# Redesigning a minibinder for a secreted Aequorivita protein

One leucine in a loop of this target offers a binder both a backbone to hydrogen-bond with and a greasy side chain to lean on. Around it lie helices bearing nonpolar patches and a few charges. The target is a secreted protein from Aequorivita, and the sequence here may be just one of its domains.

Target: MKTIKTISFAFIIAFFSTSLAAQEFQVPQNVTLQNESDFKNYESDVVNAVTWLENTPVNQQSAKRKEVNTFLLQWMTGTPTISIDLGEFQTGLTADNPDLLVMYLAGWSKFAIENPAEKDNKLMCNLAAVKSVLNLYSNNLGKGISKNKKIEKLLKMDESKLQAYVQKEIK

The binder has 63 residues in three helices, with an acidic loop between the second and third.

Starting design: MSERIEALREFIESLEGEDWDEFLREIHKAFREAKKENNDDDDDDDDYFSLQELVEALVRMEQ

The two are predicted to dock like this:
Amino acid sequence: MKTIKTISFAFIIAFFSTSLAAQEFQVPQNVTLQNESDFKNYESDVVNAVTWLENTPVNQQSAKRKEVNTFLLQWMTGTPTISIDLGEFQTGLTADNPDLLVMYLAGWSKFAIENPAEKDNKLMCNLAAVKSVLNLYSNNLGKGISKNKKIEKLLKMDESKLQAYVQKEIK
Amino acid sequence: MSERIEALREFIESLEGEDWDEFLREIHKAFREAKKENNDDDDDDDDYFSLQELVEALVRMEQ
């Protein structure tokens, strides 16, 4: 097997493992976030928590969703390696729907953890966060998430147009 | 130690039950208030605040 095929196979295995972990994810207990190594040690739990949010309907398991949100926001607020910026663009997409605000922050964090060389690439971090929001919105509209005209506009865009739009909005 | 970060984590941890959804909506209010404090002029459209800054502002408003 060539190296490229091996890398692709590992990616497929990781995708299936991520889906299974999302279904069975349990929030870590007695979390201590005192120093940079503590935040580093929880990064896989953060990725699994974000995956669980992406795959869980917002109107189901509300108690667990709040527990997941608490863990994520503690990590995201305190982490020394990721800074998530909010401006008019981000607040406009998320203002009507609290679950979308969490999803934006979560999608940014997951992308930055999975792509550490890109963690300071504002365009790619925002684009990943936007895609996470669009997916959650599409899966939950009218089922715990209210219609948002700015999101509806973005859903009509292909990838290249969406990226150009996000670039213009975050300049 | 990072007393500021510990205070923010303790505040977020204290948000249990029904107050959680309101906290998320209050982040948008904190953004609007931070934007007003920076400037009322046309360059307000370029203002960005970190999540940490917005939560910090909320902690101060709860004092």

All structures and binding outcomes here are computed estimates, and none has been measured. In each round, a script makes replacements in the best binder so far, called the parent sequence, and the result is compared with that parent.

Round 1. L54A shortens a leucine in the binder's third helix that rests on the target's loop leucine, Leu86. The modelled interface deteriorates sharply, and no reliable placement of the binder emerges. Alanine is probably too short to fill the space against Leu86.

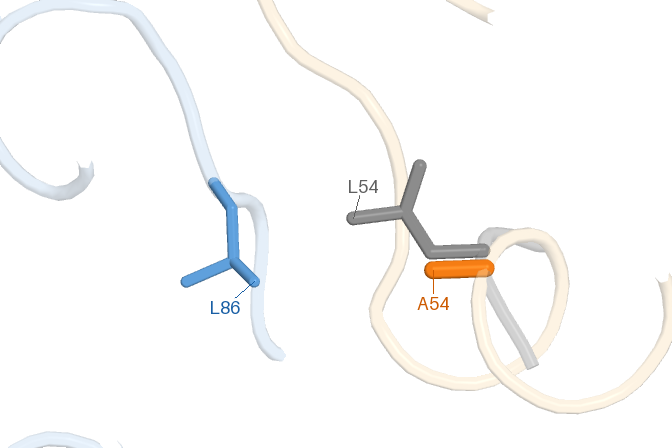
L54A beside target Leu86, with the old side chain in gray, the new one in orange and the target in blue. These views use one predicted model apiece and draw its polar contacts as dashes; only those that persist from model to model count as bonds in the text.

Round 2. W20S+F31H replaces two aromatic residues in the second helix. Trp20 lies against target Lys66, Asn69, Thr70 and Leu73, while Phe31 covers target Gly87, Glu88 and Thr91. By the model, this variant is far less likely to bind, and its position is uncertain. Lost nonpolar surface is a plausible cause, though either replacement could be responsible.

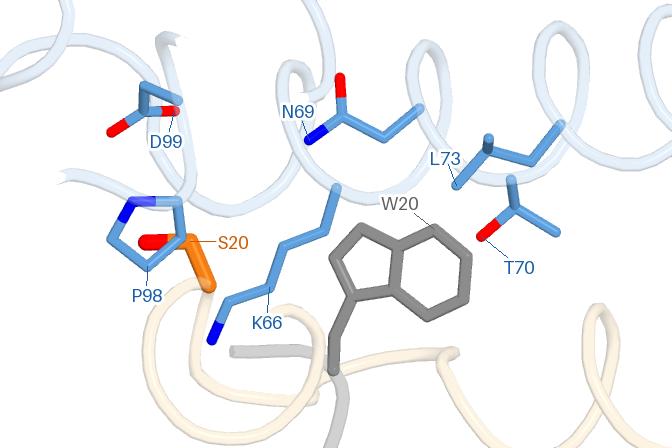
W20S laid onto the parent's pose, near target Lys66, Asn69, Thr70 and Leu73.

Round 3. R9D+H28F changes a first-helix arginine that grazes target Leu33, Gln34 and Gln74, and a second-helix histidine that hydrogen-bonds to target Thr94 and the Ala95 backbone. The pair is predicted to weaken binding. Asp9 makes no lasting contact, and Phe28 keeps the histidine's packing but cannot form its hydrogen bonds. Either loss may outweigh the new contacts of binder Gln52 with target Met76 and Thr77.

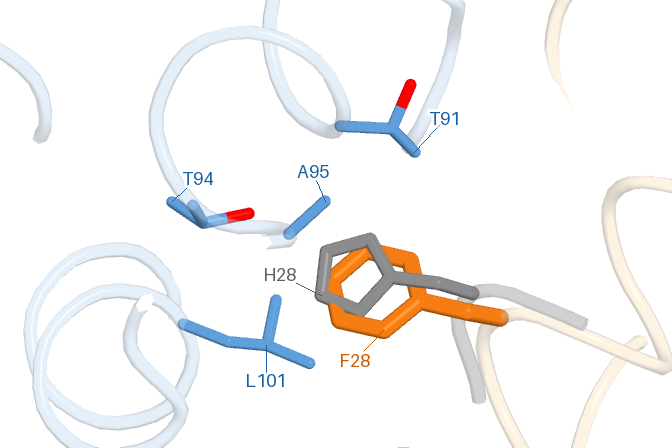
H28F among target Thr91, Thr94, Ala95 and Leu101.

Round 4. Q52D puts an acid in the third helix, where glutamine only brushes target Thr77. The modelled interface deteriorates, leaving no trustworthy pose. A negative charge may sit poorly near the backbone carbonyl oxygens of this part of the target.

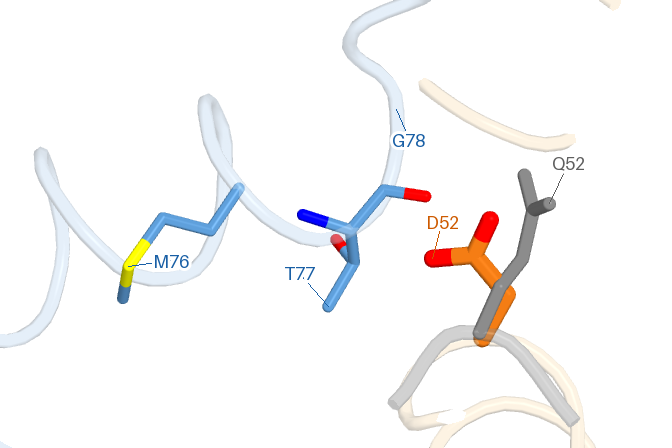
Q52D beside target Met76, Thr77 and Gly78.

Round 5. E13Y+Y48V alters first-helix Glu13, which skims target Gln74, and loop residue Tyr48, which lies across target Asp85, Leu86, Gly87 and Ile170 and hydrogen-bonds to the Glu169 backbone. Predicted binding is about the same, so the parent stays. Tyr13 packs against Gln74, Val48 retains only Asp85, and binder His28 loses its bond to target Ala95. A gain may offset a loss, or neither position may matter much.

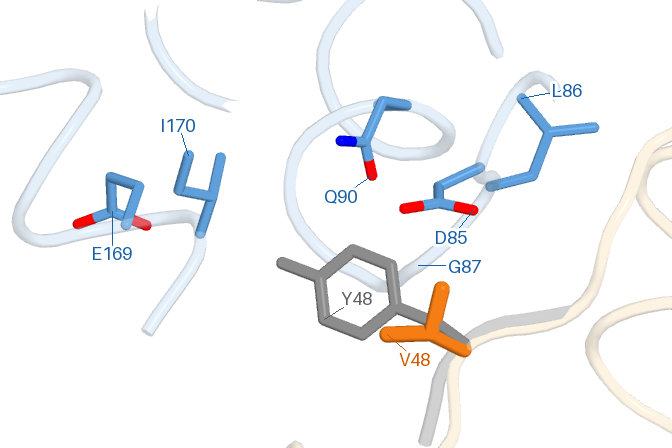
Y48V with target Asp85, Leu86, Gly87, Glu169 and Ile170.

Round 6. W20P+Q52R replaces the tryptophan lying on target Lys66, Asn69, Thr70 and Leu73, along with the glutamine near target Thr77. The pair is predicted to strengthen binding, and this variant becomes the parent sequence. Pro20 still touches Lys66 and Asn69, while Arg52 hydrogen-bonds to the backbone of target Gly78. Binder Asp19 and Asp21 form salt bridges with Lys66, and the backbone of binder Ile12 bonds to target Gln74, although binder His28 loses its hold on target Thr94 and its bond to Ala95. Proline often suits the start of a helix, and arginine can donate hydrogen bonds to carbonyls, so either or both may help.

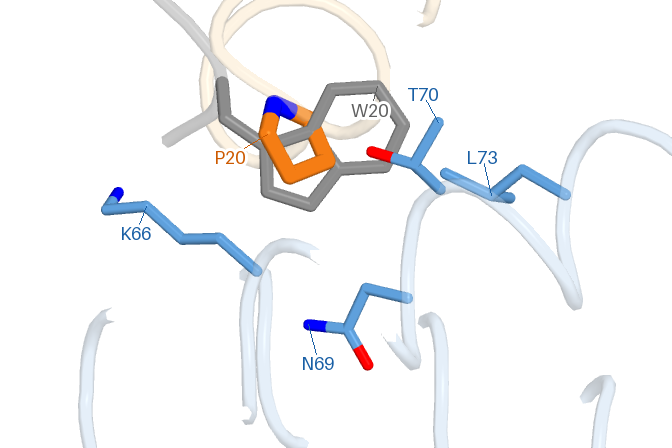
W20P against target Lys66, Asn69, Thr70 and Leu73.

Round 7. F49T changes a binder loop residue whose backbone pairs with that of target Leu86. The model finds this variant less likely to bind than the new parent. The backbone bond survives, and binder His28 even regains contact with target Thr94 and Leu101, so the contacts do not explain the decline.

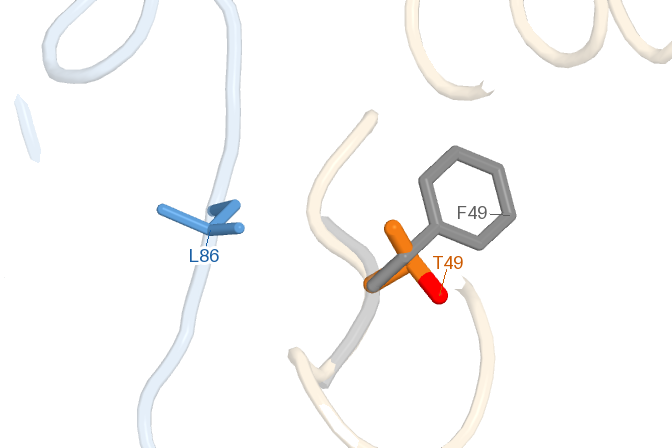
F49T next to target Leu86.

Round 8. D45Y places a ring in the binder's acidic loop, at a position with no stable target contact. The modelled interface is essentially no better or worse, and the replacement is not kept. Tyr45 also finds no steady partner, which probably explains the tolerance. The same His28 contacts return as in round 7, with no evident benefit.

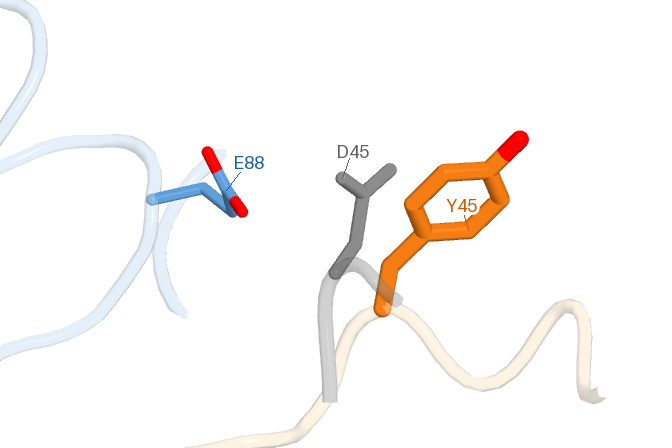
D45Y shown with target Glu88.

Round 9. D45Y+L51D combines that loop replacement with one in the third helix. Binder Leu51 nestles among target Met76, Ile84 and Leu105, and its backbone bonds to that of Ile84. Binding is predicted to weaken greatly, with no dependable pose. Since D45Y alone is neutral, L51D is the likely cause: burying a charge among nonpolar side chains strips away its water and offers little in return.

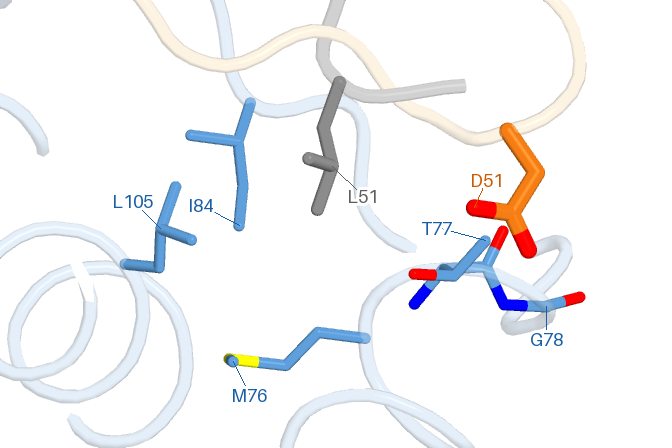
L51D laid onto the parent's pose, among target Met76, Thr77, Ile84 and Leu105.

Round 10. L54M puts a longer, more flexible side chain where the binder's leucine meets target Leu86. The modelled interface deteriorates. Met54 makes only glancing contact with Leu86. Together with round 1, this suggests that being nonpolar is not enough here and that leucine's branched shape matters.

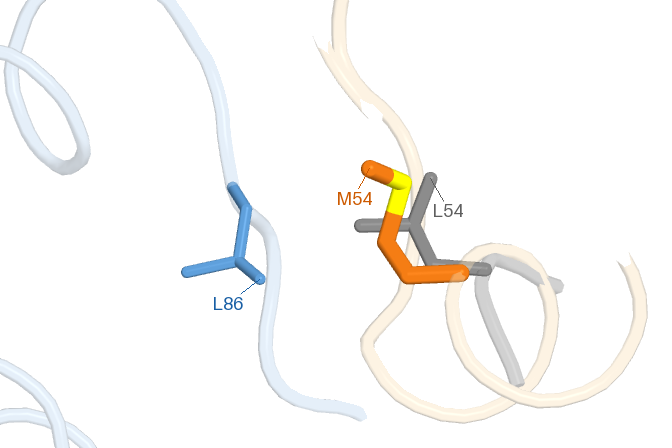
L54M beside target Leu86.

Round 11. F31Y adds a hydroxyl to the binder ring covering target Gly87, Glu88 and Thr91. By the model, binding is about as likely as before, and the parent is retained. Tyr31 keeps the packing and hydrogen-bonds to both the side chain and backbone of Glu88, while the His28 contacts return again. The new bonds may merely replace ones these groups would make with water.

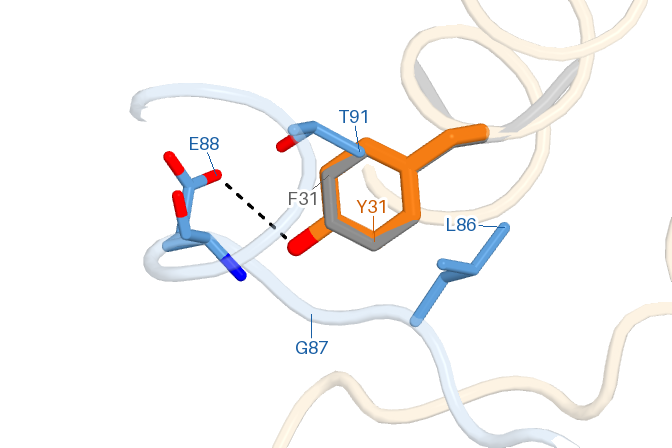
F31Y with target Leu86, Gly87, Glu88 and Thr91.

Round 12. R32D+F49L reverses a second-helix charge that has no steady target partner and changes the loop residue paired with target Leu86. The combination is predicted to weaken binding. Asp32 stays unengaged, Leu49 keeps the backbone bond and the His28 contacts return, but binder Asp21 loses its salt bridge to target Lys66. Round 7 hints that Phe49 has a role of its own, perhaps in shaping the loop, though R32D may also contribute.

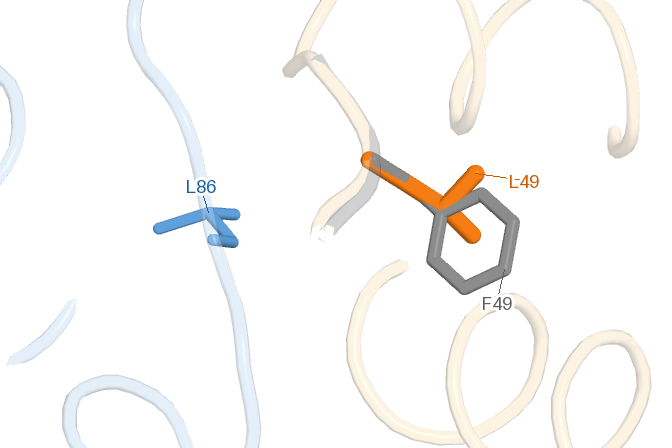
F49L next to target Leu86.

Round 13. R25E reverses the charge of a second-helix arginine that leans on target Pro98. The variant is much less likely to bind, by the model, and cannot be placed with confidence. That modest contact hardly explains so large an effect. One possibility is repulsion from target Asp96 and Asp99, close to Pro98.

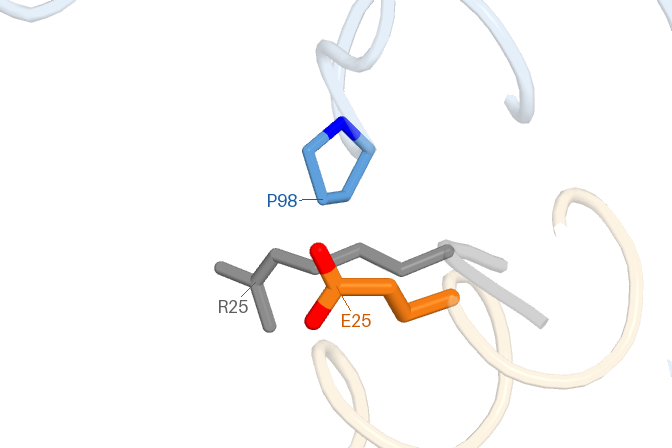
R25E laid onto the parent's pose, beside target Pro98.

Round 14. D21E+L24M lengthens two second-helix side chains. Asp21 pairs with target Lys66 and touches Pro98, near the like-charged Asp99, while Leu24 sits among target Leu73, Pro98, Leu101 and Val102. The modelled interface deteriorates severely, and the binder shifts. Glu21 ends up near another acid, target Asp96, and Met24 moves to target Thr91. Binder Leu8 and His28 find new contacts, but Ile12 loses target Gln74 and Thr77. Even conservative replacements can apparently upset the fit, though their effects cannot be separated here.

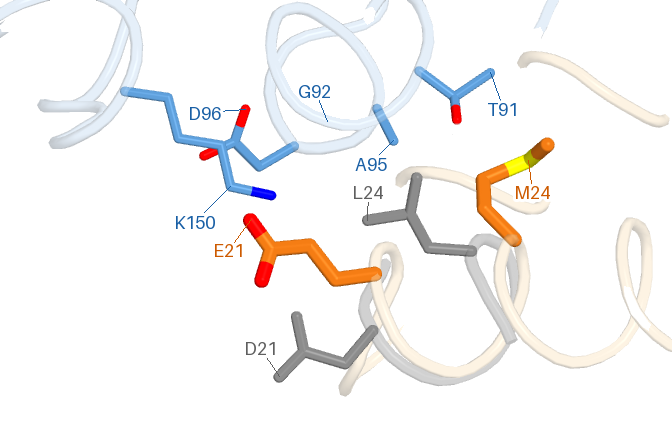
D21E+L24M with the old binder laid onto the new pose, near target Thr91, Ala95 and Asp96.

Round 15. L24G removes the binder side chain that sits among target Leu73, Pro98, Leu101 and Val102. A large loss of binding is predicted, and no convincing complex forms in the model. Glycine probably leaves this nonpolar patch uncovered, and its flexibility may also loosen the helix.

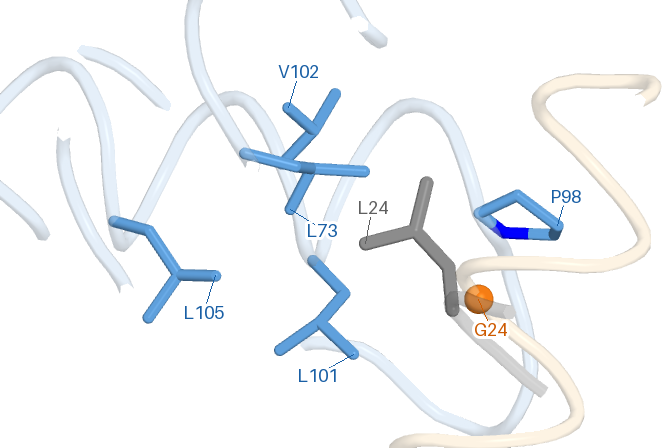
L24G laid onto the parent's pose, among target Leu73, Pro98, Leu101 and Val102.

Round 16. F31Q+R32Y takes the ring off target Gly87, Glu88 and Thr91 and adds one at the next binder position, which has no steady contact. The model rates binding far less likely and settles on no clear pose. Rounds 2 and 11 fit the idea that position 31 needs a large ring like phenylalanine or tyrosine, but both polar substitutes come with a second replacement.

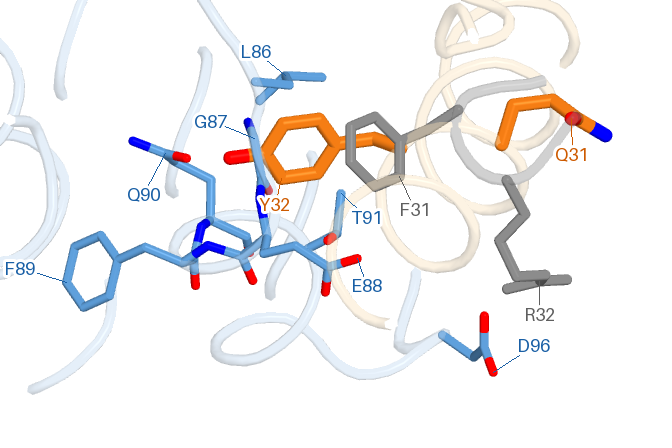
F31Q+R32Y laid onto the parent's pose, near target Gly87, Glu88, Thr91 and Asp96.

Round 17. S50I enlarges a binder loop residue in light contact with target Ser83, Ile84 and Asp85. The modelled interface deteriorates drastically, and the binder's placement becomes uncertain. Those faint contacts do not account for it. Serine may cap the third helix, or isoleucine may crowd the backbone pairing on either side.

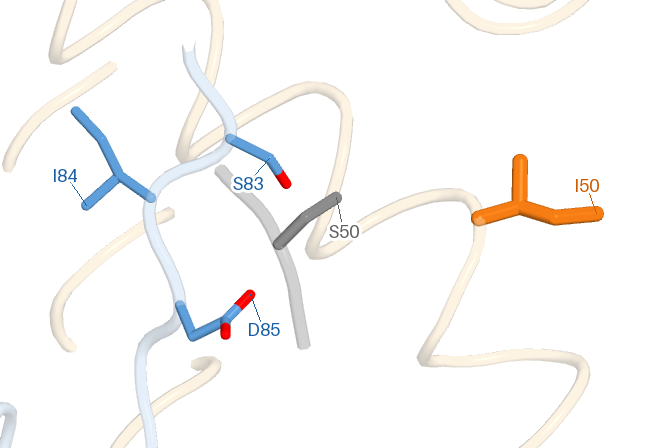
S50I laid onto the parent's pose, beside target Ser83, Ile84 and Asp85.

Round 18. I12L moves the branch point of a first-helix residue that packs against target Gln74 and Thr77 and bonds to Gln74 through its backbone. It is predicted to strengthen binding and is carried into the parent sequence. Leu12 keeps the same contacts, and binder Leu51 now also reaches Thr77. Leucine's greater preference for helices, or a subtly better fit, may be the reason.

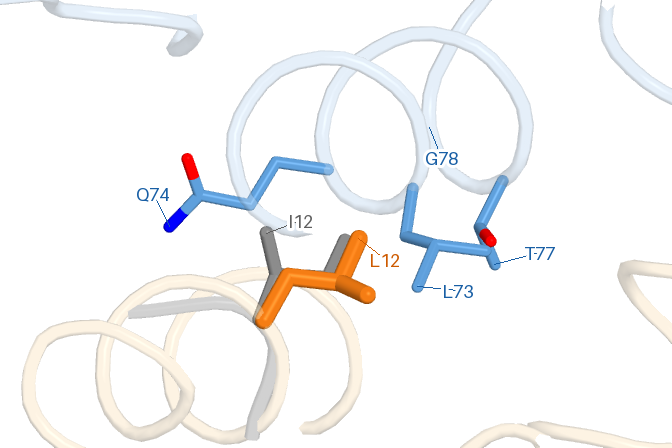
I12L with target Leu73, Gln74, Thr77 and Gly78.

Round 19. R9G removes a first-helix arginine that now rests on target Gln34 and hydrogen-bonds to its backbone. The variant is less likely to bind, by the model, and is dropped. Gly9 has no lasting target contact, and it may also destabilize the helix. Losing Arg9 could likewise have contributed in round 3.

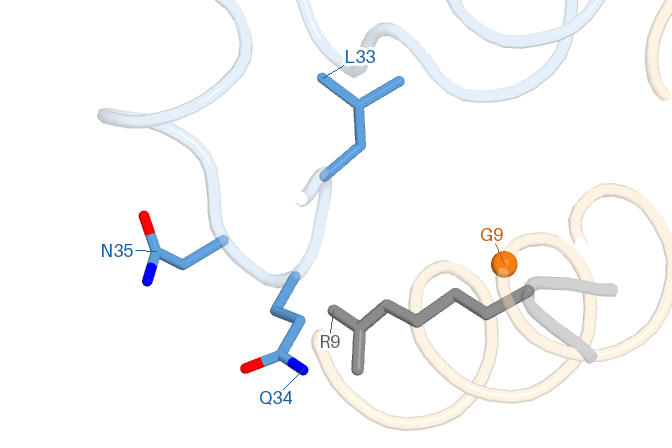
R9G near target Leu33, Gln34 and Asn35.

The best design overall comes from round 18 and carries I12L+W20P+Q52R. Its interface is confidently predicted, and by the model it is far more likely to bind than the starting design.

Final design: MSERIEALREFLESLEGEDPDEFLREIHKAFREAKKENNDDDDDDDDYFSLRELVEALVRMEQ

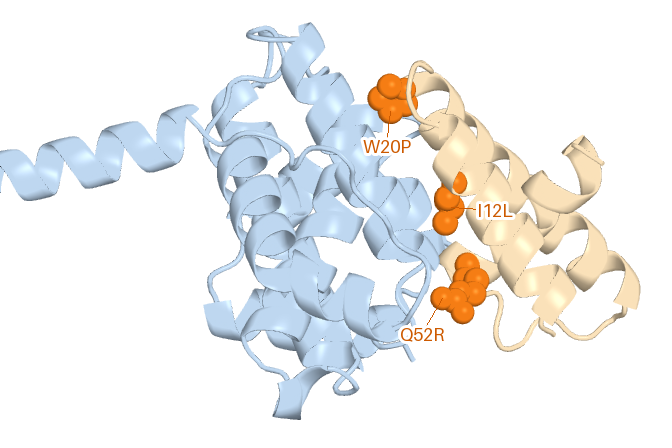
The final complex, with the target in pale blue, the binder in pale orange and the side chains changed by I12L+W20P+Q52R as orange spheres.

For this target, the predictions favor a core of well-fitted leucines. Binder Leu24 covers target Leu73, Pro98, Leu101 and Val102; binder Leu51 meets target Met76, Thr77, Ile84 and Leu105; and binder Leu54 rests on target Leu86. They also favor leucine over isoleucine at binder position 12, and phenylalanine or tyrosine at 31. The backbones of binder residues 49 and 51 pair with target Leu86 and Ile84, in a stretch where the binder does best keeping Phe49 and Ser50.

Around that core, the favored design has polar groups with matching partners. Binder Asp19 and Asp21 flank Pro20 and face target Lys66, while binder Arg52 reaches the target backbone at Gly78 and Thr79, although Pro20 and Arg52 are supported only as a pair. Binder Arg9 holds target Gln34, and binder His28 bonds to target Thr94 and Asp96. Binder Arg32 and Lys35 pair with target Asp96 and Glu88, respectively.

The predictions argue against shrinking the core leucines, putting methionine at binder position 54, adding bulk at 50, or placing acids at 25, 51 or 52. They tolerate tyrosine at loop position 45, and they give no reason to assume that an extra hydrogen bond alone makes a better binder.